# Side-chain replacements in a minibinder against a Caulobacter HEPN domain-containing protein

The target, a HEPN domain-containing protein from Caulobacter, has the sequence: MLARHPEGARYFLAIAIELALKAYLLDRGISDDWNRVYLRHDLVKALRFARRAGFTDGPAKLPELAALLSPYYTVHAISQMSAETLGSVCWVGACTTVRALIDAVVEAAGADARREGEA

The starting binder has the sequence: MKKKKKAAIKMAEEVLDFSEEFLEFLEEIEERGDEDEKEEEEKKLKVRMRKFERLFGKVKRYMGDD

Here is the predicted structure of the unmutated complex.
């Protein structure tokens, strides 16, 4: 029972990364259907496409976190991460990284909205 | 498209807020280890478990409808 709950929180971190990166791509004109079909749950690919679409101010630790989570997240296997792998990560620090990601996505969208409103 | 972007950000913030609070709570429990507080800690854990299940259902409806 207790052992399953940290897995859920780690799973939610991966979800937050996916949602934030896909929100950026939506803002850049990528369709929701494209995100679903092509990217699915691949966090590394999502980050790569977000960067190609102009997302340059993401947190420095995001690529490593995404690469760590993505193989397990894509097959719904966060619960199968080894104790050694889990112990290599400061999970509160991972939350800070994901919050910085969300903040960066929000800031990028806000900047674009202000420019569009002025034109 | 702007509505979907806002909804995605809001959902991301909700799940992140939960994860941060939950992981911090679990770390606090692990540090204390006091048997006299086990019943209270289990009660608090059960409350967070219900919130997790509710939020997870919301996430599945949001993402699974695609």
């Amino acid at each position: 029972m207790l052992a399953r709950h940290p897995e859920g929180a780690r799973y939610f971190l991966a979800i937050a990364i996916e949602l934030a990166l896909k929100a950026y791509l939506l803002d850049r004109g990528i369709s929701d259907d494209w995100n679903r079909v092509y990217l699915r749950h691949d966090l590394v690919k999502a980050l790569r496409f977000a960067r190609r679409a102009g997302f340059t101010d993401g947190p420095a630790k995001l690529p490593e976190l995404a690469a760590l989570l993505s193989p397990y997240y894509t097959v719904h296997a966060i619960s199968q991460m080894s104790a050694e792998t889990l112990g290599s990560v400061c999970w509160v620090g991972a939350c800070t990284t994901v919050r910085a990601l969300i903040d960066a996505v929000v800031e990028a969208a806000g900047a674009d909205a202000r420019r569009e409103g002025e034109a | 498209m702007k509505k979907k972007k806002k909804a995605a950000i809001k959902m991301a913030e909700e799940v992140l807020d939960f994860s941060e609070e939950f992981l911090e709570f679990l770390e606090e429990i692990e540090e204390r280890g006091d048997e006299d507080e086990k019943e209270e800690e289990e009660k608090k854990l059960k409350v967070r478990m219900r919130k997790f299940e509710r939020l997870f259902g919301k996430v599945k409806r949001y993402m699974g409808d695609d």

Every structure and every effect on binding described here is computed rather than measured.

## Step 1: isoleucine 9 to leucine and phenylalanine 18 to valine

In the binder's first helix, Ile9 lies against target Ala23, Val105 and Val106, and Phe18 against target Phe12. The predicted verdict on replacing both is an impaired binder, so the starting design stays. Leucine and valine keep the same partners, which suggests a poorer fit from altered branching or the missing ring, though the two cannot be separated.

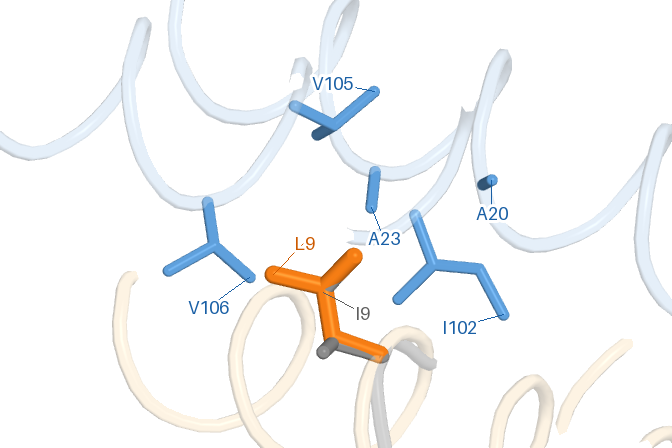
Isoleucine 9 to leucine near target Ala23, Val105 and Val106, with the old side chain gray, the new one orange and target residues blue. Each close-up shows one of several predicted models, with close polar atoms joined by dashes; a bond that most other predictions lack is treated as absent in the text.

## Step 2: phenylalanine 18 to leucine and leucine 45 to arginine

Binder Phe18 meets target Phe12, while Leu45, in the second helix, meets target Leu2 and His5. The computed call is strongly unfavorable, and the pair is dropped. The variant cannot be placed reliably on the target, so contacts offer no explanation. Both variants lacking Phe18 fare badly, but neither isolates it.

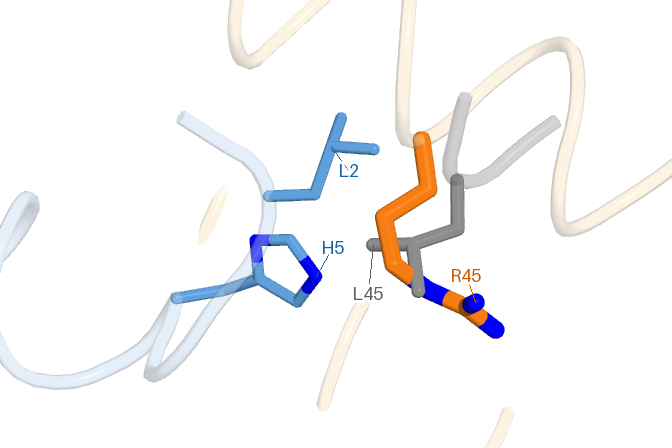
Leucine 45 to arginine, with target Leu2 and His5.

## Step 3: lysine 5 to isoleucine and valine 15 to leucine

In the first helix, binder Lys5 touches target Ala23 and Ala109 and forms a salt bridge with Asp27, while Val15 touches target Phe12 and Ala16. With both replacements, predicted association is favored over the start, making this the best design so far. Ile5 rests on target Leu26 and Asp27, and Leu15 on target Phe12 and Ile15. Hydrophobic packing at either site may outweigh the lost salt bridge.

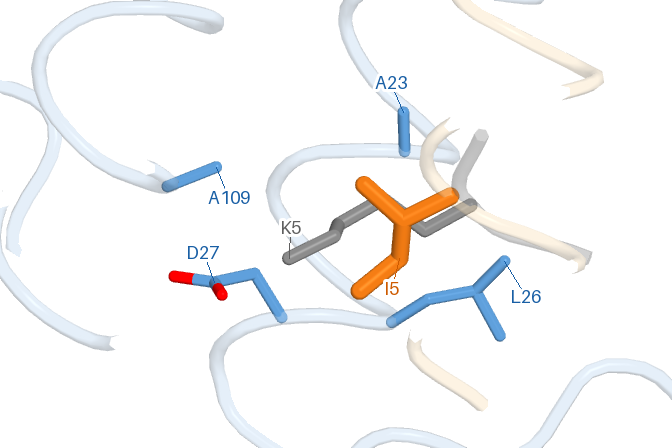
Lysine 5 to isoleucine, with target Ala23, Leu26, Asp27 and Ala109.

## Step 4: leucine 23 to phenylalanine and phenylalanine 52 to tyrosine

Binder Leu23, in the first helix, contacts target Ala9, and Phe52, in the second, contacts target Gly8 and Phe12. The modelled verdict is an equivalent binder, and it is not kept. Phe23 additionally reaches target Arg10, Leu13, Trp91 and Cys95, while Tyr52 keeps the old partners. A wider footprint is evidently not enough for a gain.

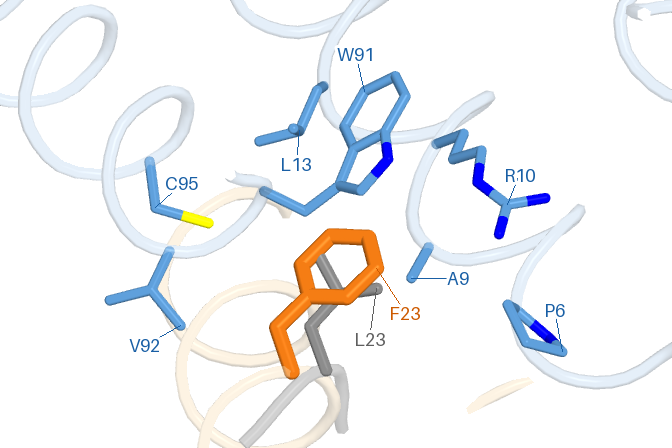
Leucine 23 to phenylalanine, with target Ala9, Arg10, Leu13, Trp91 and Cys95.

## Step 5: leucine 23 to lysine

Binder Leu23, next to target Ala9, is now replaced alone. The predicted effect on binding is unfavorable, so leucine stays. Lys23 touches target Trp91 instead, and binder Ser19 also loses its packing against Ala9. A charged amine probably suits this largely nonpolar patch less well than leucine or phenylalanine does.

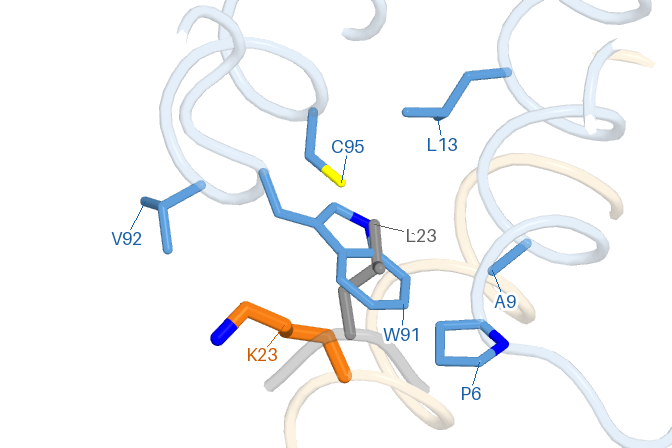
Leucine 23 to lysine, with target Pro6, Ala9 and Trp91.

## Step 6: phenylalanine 52 to tyrosine and phenylalanine 56 to histidine

Both of these second-helix rings lie against target Phe12, and binder Phe52 also covers target Gly8. Modelled association is favored over the best design so far, and both replacements are carried forward. The new rings keep the same partners, so contacts do not explain the gain, although more polar rings might suit a partly exposed site. Tyr52 also appears in the neutral pair of step 4, but neither replacement is tested alone.

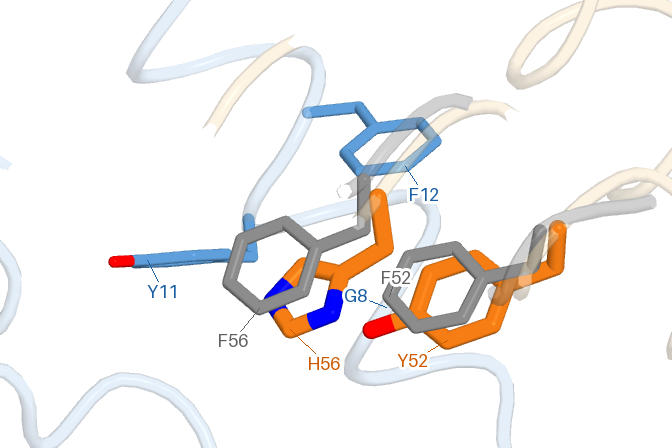
Phenylalanine 52 to tyrosine and phenylalanine 56 to histidine, with target Gly8, Tyr11 and Phe12.

## Step 7: serine 19 to alanine

Binder Ser19, midway along the first helix, touches target Ala9 and Leu13 and hydrogen-bonds to the Ala9 backbone. The predicted verdict is an equivalent binder, and serine is retained. Alanine preserves the packing without the hydrogen bond, suggesting that the hydroxyl contributes little overall.

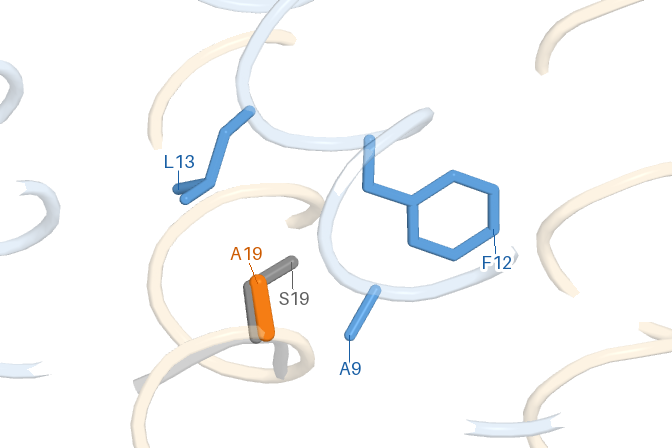
Serine 19 to alanine, with target Ala9, Phe12 and Leu13.

## Step 8: leucine 15 to aspartate and methionine 63 to tyrosine

Binder Leu15 sits against target Phe12 and Ile15, and Met63, late in the second helix, against target Ile15 and Leu19. The computed call is strongly unfavorable, and neither replacement is kept. No dependable arrangement of the complex emerges. Burying a carboxylate among hydrophobic residues is a plausible cause, but the rigid tyrosine could also fit badly.

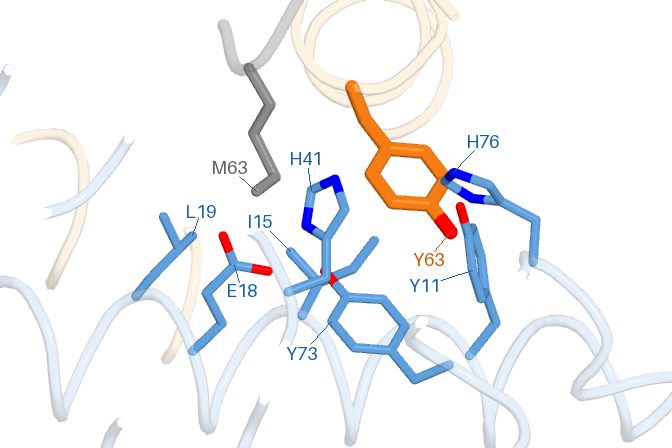
Methionine 63 to tyrosine, overlaid on the earlier design's pose, with target Ile15, Glu18 and Leu19.

## Step 9: lysine 6 to tyrosine and leucine 16 to glutamate

In the first helix, binder Lys6 has no lasting partner, whereas Leu16 contacts target Cys95, Val98, Arg99 and Ile102. Predicted association is on par with the best design so far, which stands. Tyr6 only grazes target Ala113 and Arg115. Glu16 stays against target Val98 and Arg99 and forms a salt bridge with the arginine, perhaps offsetting lost hydrophobic packing.

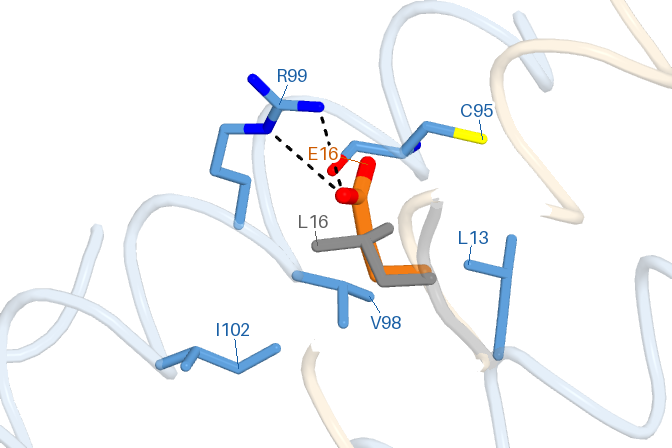
Leucine 16 to glutamate, with target Cys95, Val98, Arg99 and Ile102.

## Step 10: lysine 4 to arginine and phenylalanine 22 to valine

Binder Lys4 forms a salt bridge with target Asp32, and Phe22, farther along the same helix, brushes target His5, Pro6 and Ala9. The modelled verdict is an impaired binder, and it is discarded. Arg4 preserves the bridge and Val22 meets target His5 and Ala9, while binder Met63 loses target Ile15. The smaller side chain at position 22 may be responsible, but the pairing leaves this open.

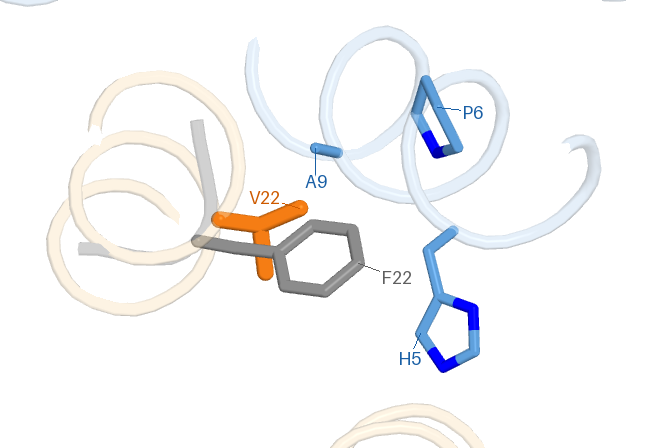
Phenylalanine 22 to valine, with target His5, Pro6 and Ala9.

## Step 11: alanine 8 to histidine

Binder Ala8, in the first helix, scarcely reaches target Leu19 and Ala23. The predicted effect of histidine on binding is favorable, and it joins the best design so far. His8 lies against target Leu19, Lys22, Ala23 and Leu26. Binder Lys4 also gains target Leu26, and binder His56 gains target Tyr11. The ring probably fills space that alanine leaves open.

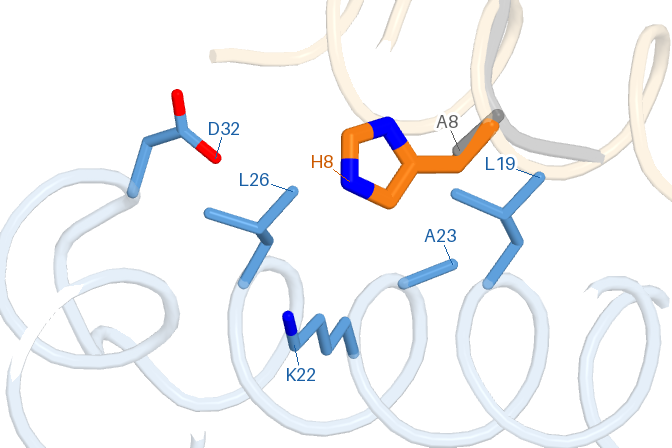
Alanine 8 to histidine, with target Leu19, Lys22, Ala23 and Leu26.

## Step 12: glutamate 13 to arginine

Binder Glu13, in the first helix, rests on target Ile102. With the charge reversed, computed association is on par with the best design so far, so glutamate stays. Arg13 keeps that contact and adds a salt bridge with target Asp103, while contacts with target Trp91 and Tyr11 lapse elsewhere. The aliphatic stem common to both residues may matter more than the charge.

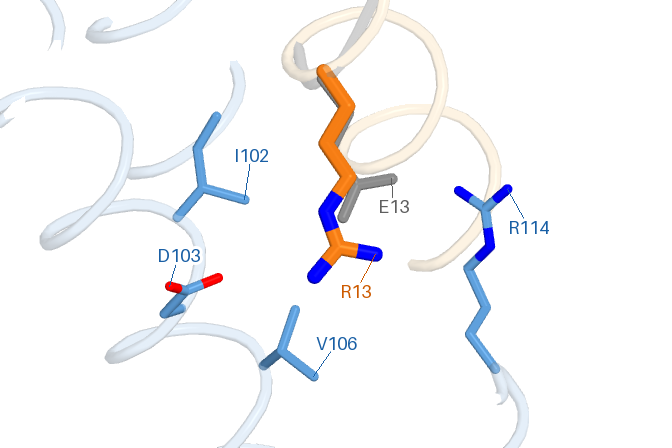
Glutamate 13 to arginine, with target Ile102 and Asp103.

## Step 13: methionine 1 to isoleucine and leucine 23 to glutamate

Met1, in the binder's N-terminal loop, touches target Leu26, and binder Leu23 now touches target Pro6, Ala9 and Trp91. The predicted verdict is a greatly impaired binder, and it is set aside. Ile1 keeps its partner. Glu23 retains target Trp91 and forms a salt bridge with Arg10, but leaves Pro6 and Ala9. Together with step 5, this suggests that position 23 tolerates neither charge, although Ile1 may contribute.

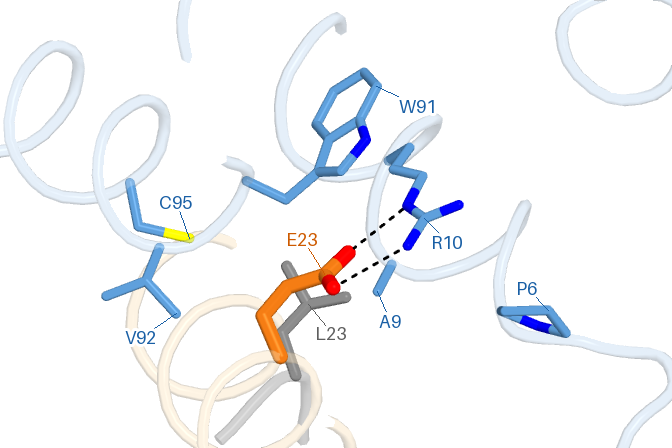
Leucine 23 to glutamate, with target Pro6, Ala9, Arg10 and Trp91.

## Step 14: lysine 4 to threonine and histidine 8 to alanine

Binder Lys4 touches target Leu26 and pairs with Asp32, while His8 spans target Leu19, Lys22, Ala23 and Leu26. The computed call is neutral, and nothing is carried forward. Thr4 makes no persistent contact, and Ala8 only skims the target. These losses do not explain the outcome, which is surprising after step 11. Threonine may compensate somehow, or the benefit of histidine may depend on its neighbors.

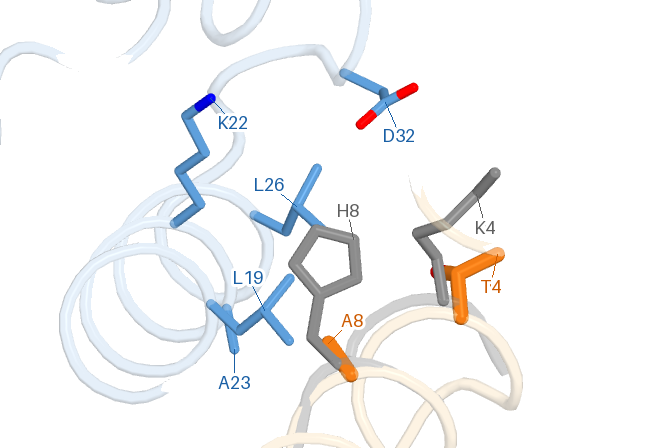
Histidine 8 to alanine and lysine 4 to threonine, with target Leu19, Ala23, Leu26 and Asp32.

## Step 15: glutamate 20 to aspartate and tyrosine 52 to tryptophan

Binder Glu20, in the first helix, touches target Cys95 and forms a salt bridge with Arg99, while Tyr52 covers target Gly8 and Phe12. Predicted association matches that of the best design so far, which is retained. Both new residues preserve these contacts, and Trp52 adds a hydrogen bond to the target Gly8 backbone. Both sites seem to accept related side chains.

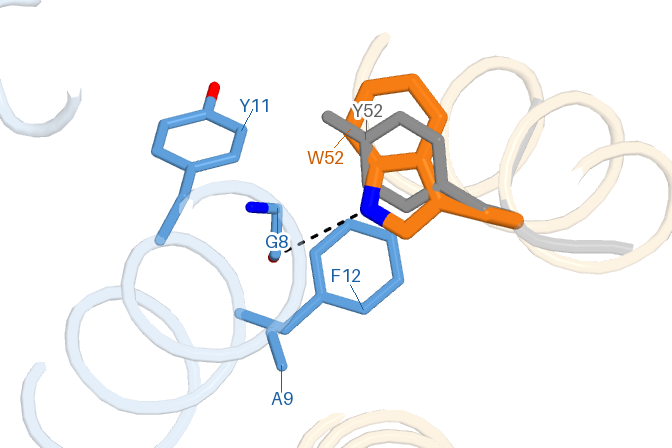
Tyrosine 52 to tryptophan, with target Gly8, Ala9, Tyr11 and Phe12.

## Step 16: histidine 8 to serine and glutamate 20 to leucine

Binder His8 lies along the target helix from Leu19 to Leu26, and Glu20 meets target Cys95 and Arg99. The modelled verdict is an equivalent binder, and it is not adopted. Ser8 touches only target Leu19, while Leu20 gives up the salt bridge and rests on target Val92 and Cys95. New hydrophobic contact may balance the lost ring, or both effects may be small.

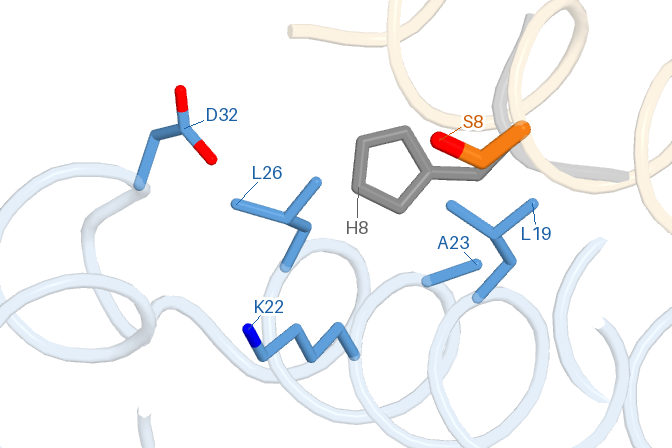
Histidine 8 to serine, with target Leu19, Lys22, Ala23 and Leu26.

## Step 17: lysine 4 to arginine and glutamate 20 to tryptophan

Binder Lys4 and Glu20 form salt bridges with target Asp32 and Arg99, respectively. The predicted effect of replacing both is neutral, so neither changes. Arg4 reproduces the lysine's contacts, and Trp20 spreads over target Val92, Cys95, Thr96 and Arg99. Binder Glu13 now pairs with that arginine, possibly standing in for the lost acid.

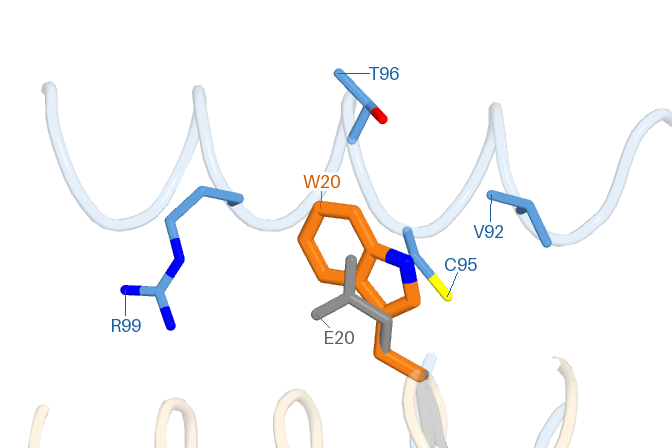
Glutamate 20 to tryptophan, with target Val92, Cys95, Thr96 and Arg99.

## Step 18: methionine 1 to tyrosine and glutamate 13 to arginine

Binder Met1 rests on target Leu26, and Glu13 on target Ile102. Modelled association is strongly disfavored relative to the best design so far, which stands. Tyr1 finds no stable partner, Arg13 keeps Ile102, and binder Leu23 and Met63 lose target Pro6 and Ile15, respectively. Because Arg13 alone is neutral in step 12, tyrosine or the combination is the likely cause. Leaving target Leu26 is an incomplete explanation, since Met1 also does so in step 14 without apparent cost.

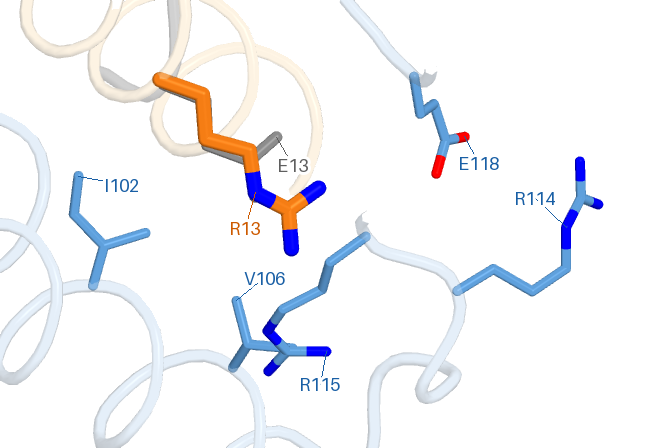
Glutamate 13 to arginine, with target Ile102, Val106 and Arg114.

## The resulting design

The best design overall comes from step 11 and has the sequence: MKKKIKAHIKMAEELLDFSEEFLEFLEEIEERGDEDEKEEEEKKLKVRMRKYERLHGKVKRYMGDD

It carries lysine 5 to isoleucine, alanine 8 to histidine, valine 15 to leucine, phenylalanine 52 to tyrosine and phenylalanine 56 to histidine. Its predicted binding is far better than that of the start, and its interface is modelled with confidence.

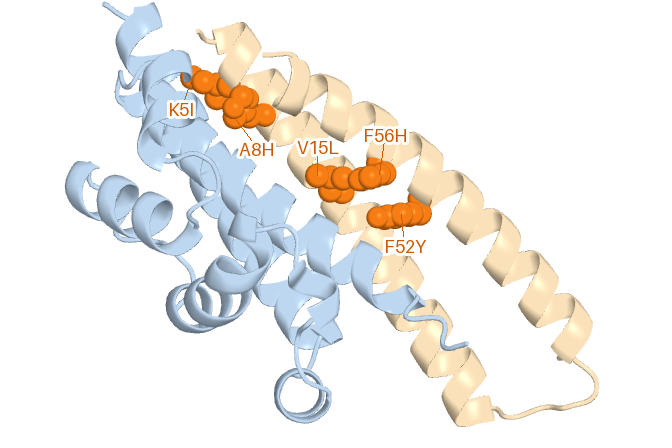
The final complex, with the target pale blue, the binder pale orange and side chains that differ from the start as orange spheres.

## What the target wants from a binder

The predictions favor a largely hydrophobic face around target Phe12, Ile15 and Leu19. Binder Leu15, Phe18, Tyr52, Leu55 and His56 surround the phenylalanine, and binder Met11, Val59, Tyr62 and Met63 extend the surface. Leucine at 15 with isoleucine at 5 is favored as a pair, as are polar aromatic rings at 52 and 56. Histidine at 8 helps when introduced alone, although smaller residues are tolerated alongside other replacements.

Binder position 23 is best kept hydrophobic against target Pro6, Ala9 and Trp91, and either serine or alanine serves at 19. The region around target Arg99 appears more permissive: in paired replacements, binder position 16 accepts glutamate, and position 20 accepts aspartate, leucine or tryptophan.

The predictions argue against charge at binder position 23 and, on evidence from pairs only, against aspartate at 15, smaller aliphatic residues at 18 and 22, arginine at 45, tyrosine at 63 and replacement of Met1. No variant that adds a salt bridge or hydrogen bond improves predicted binding, so well-fitted packing appears the more promising route on this surface.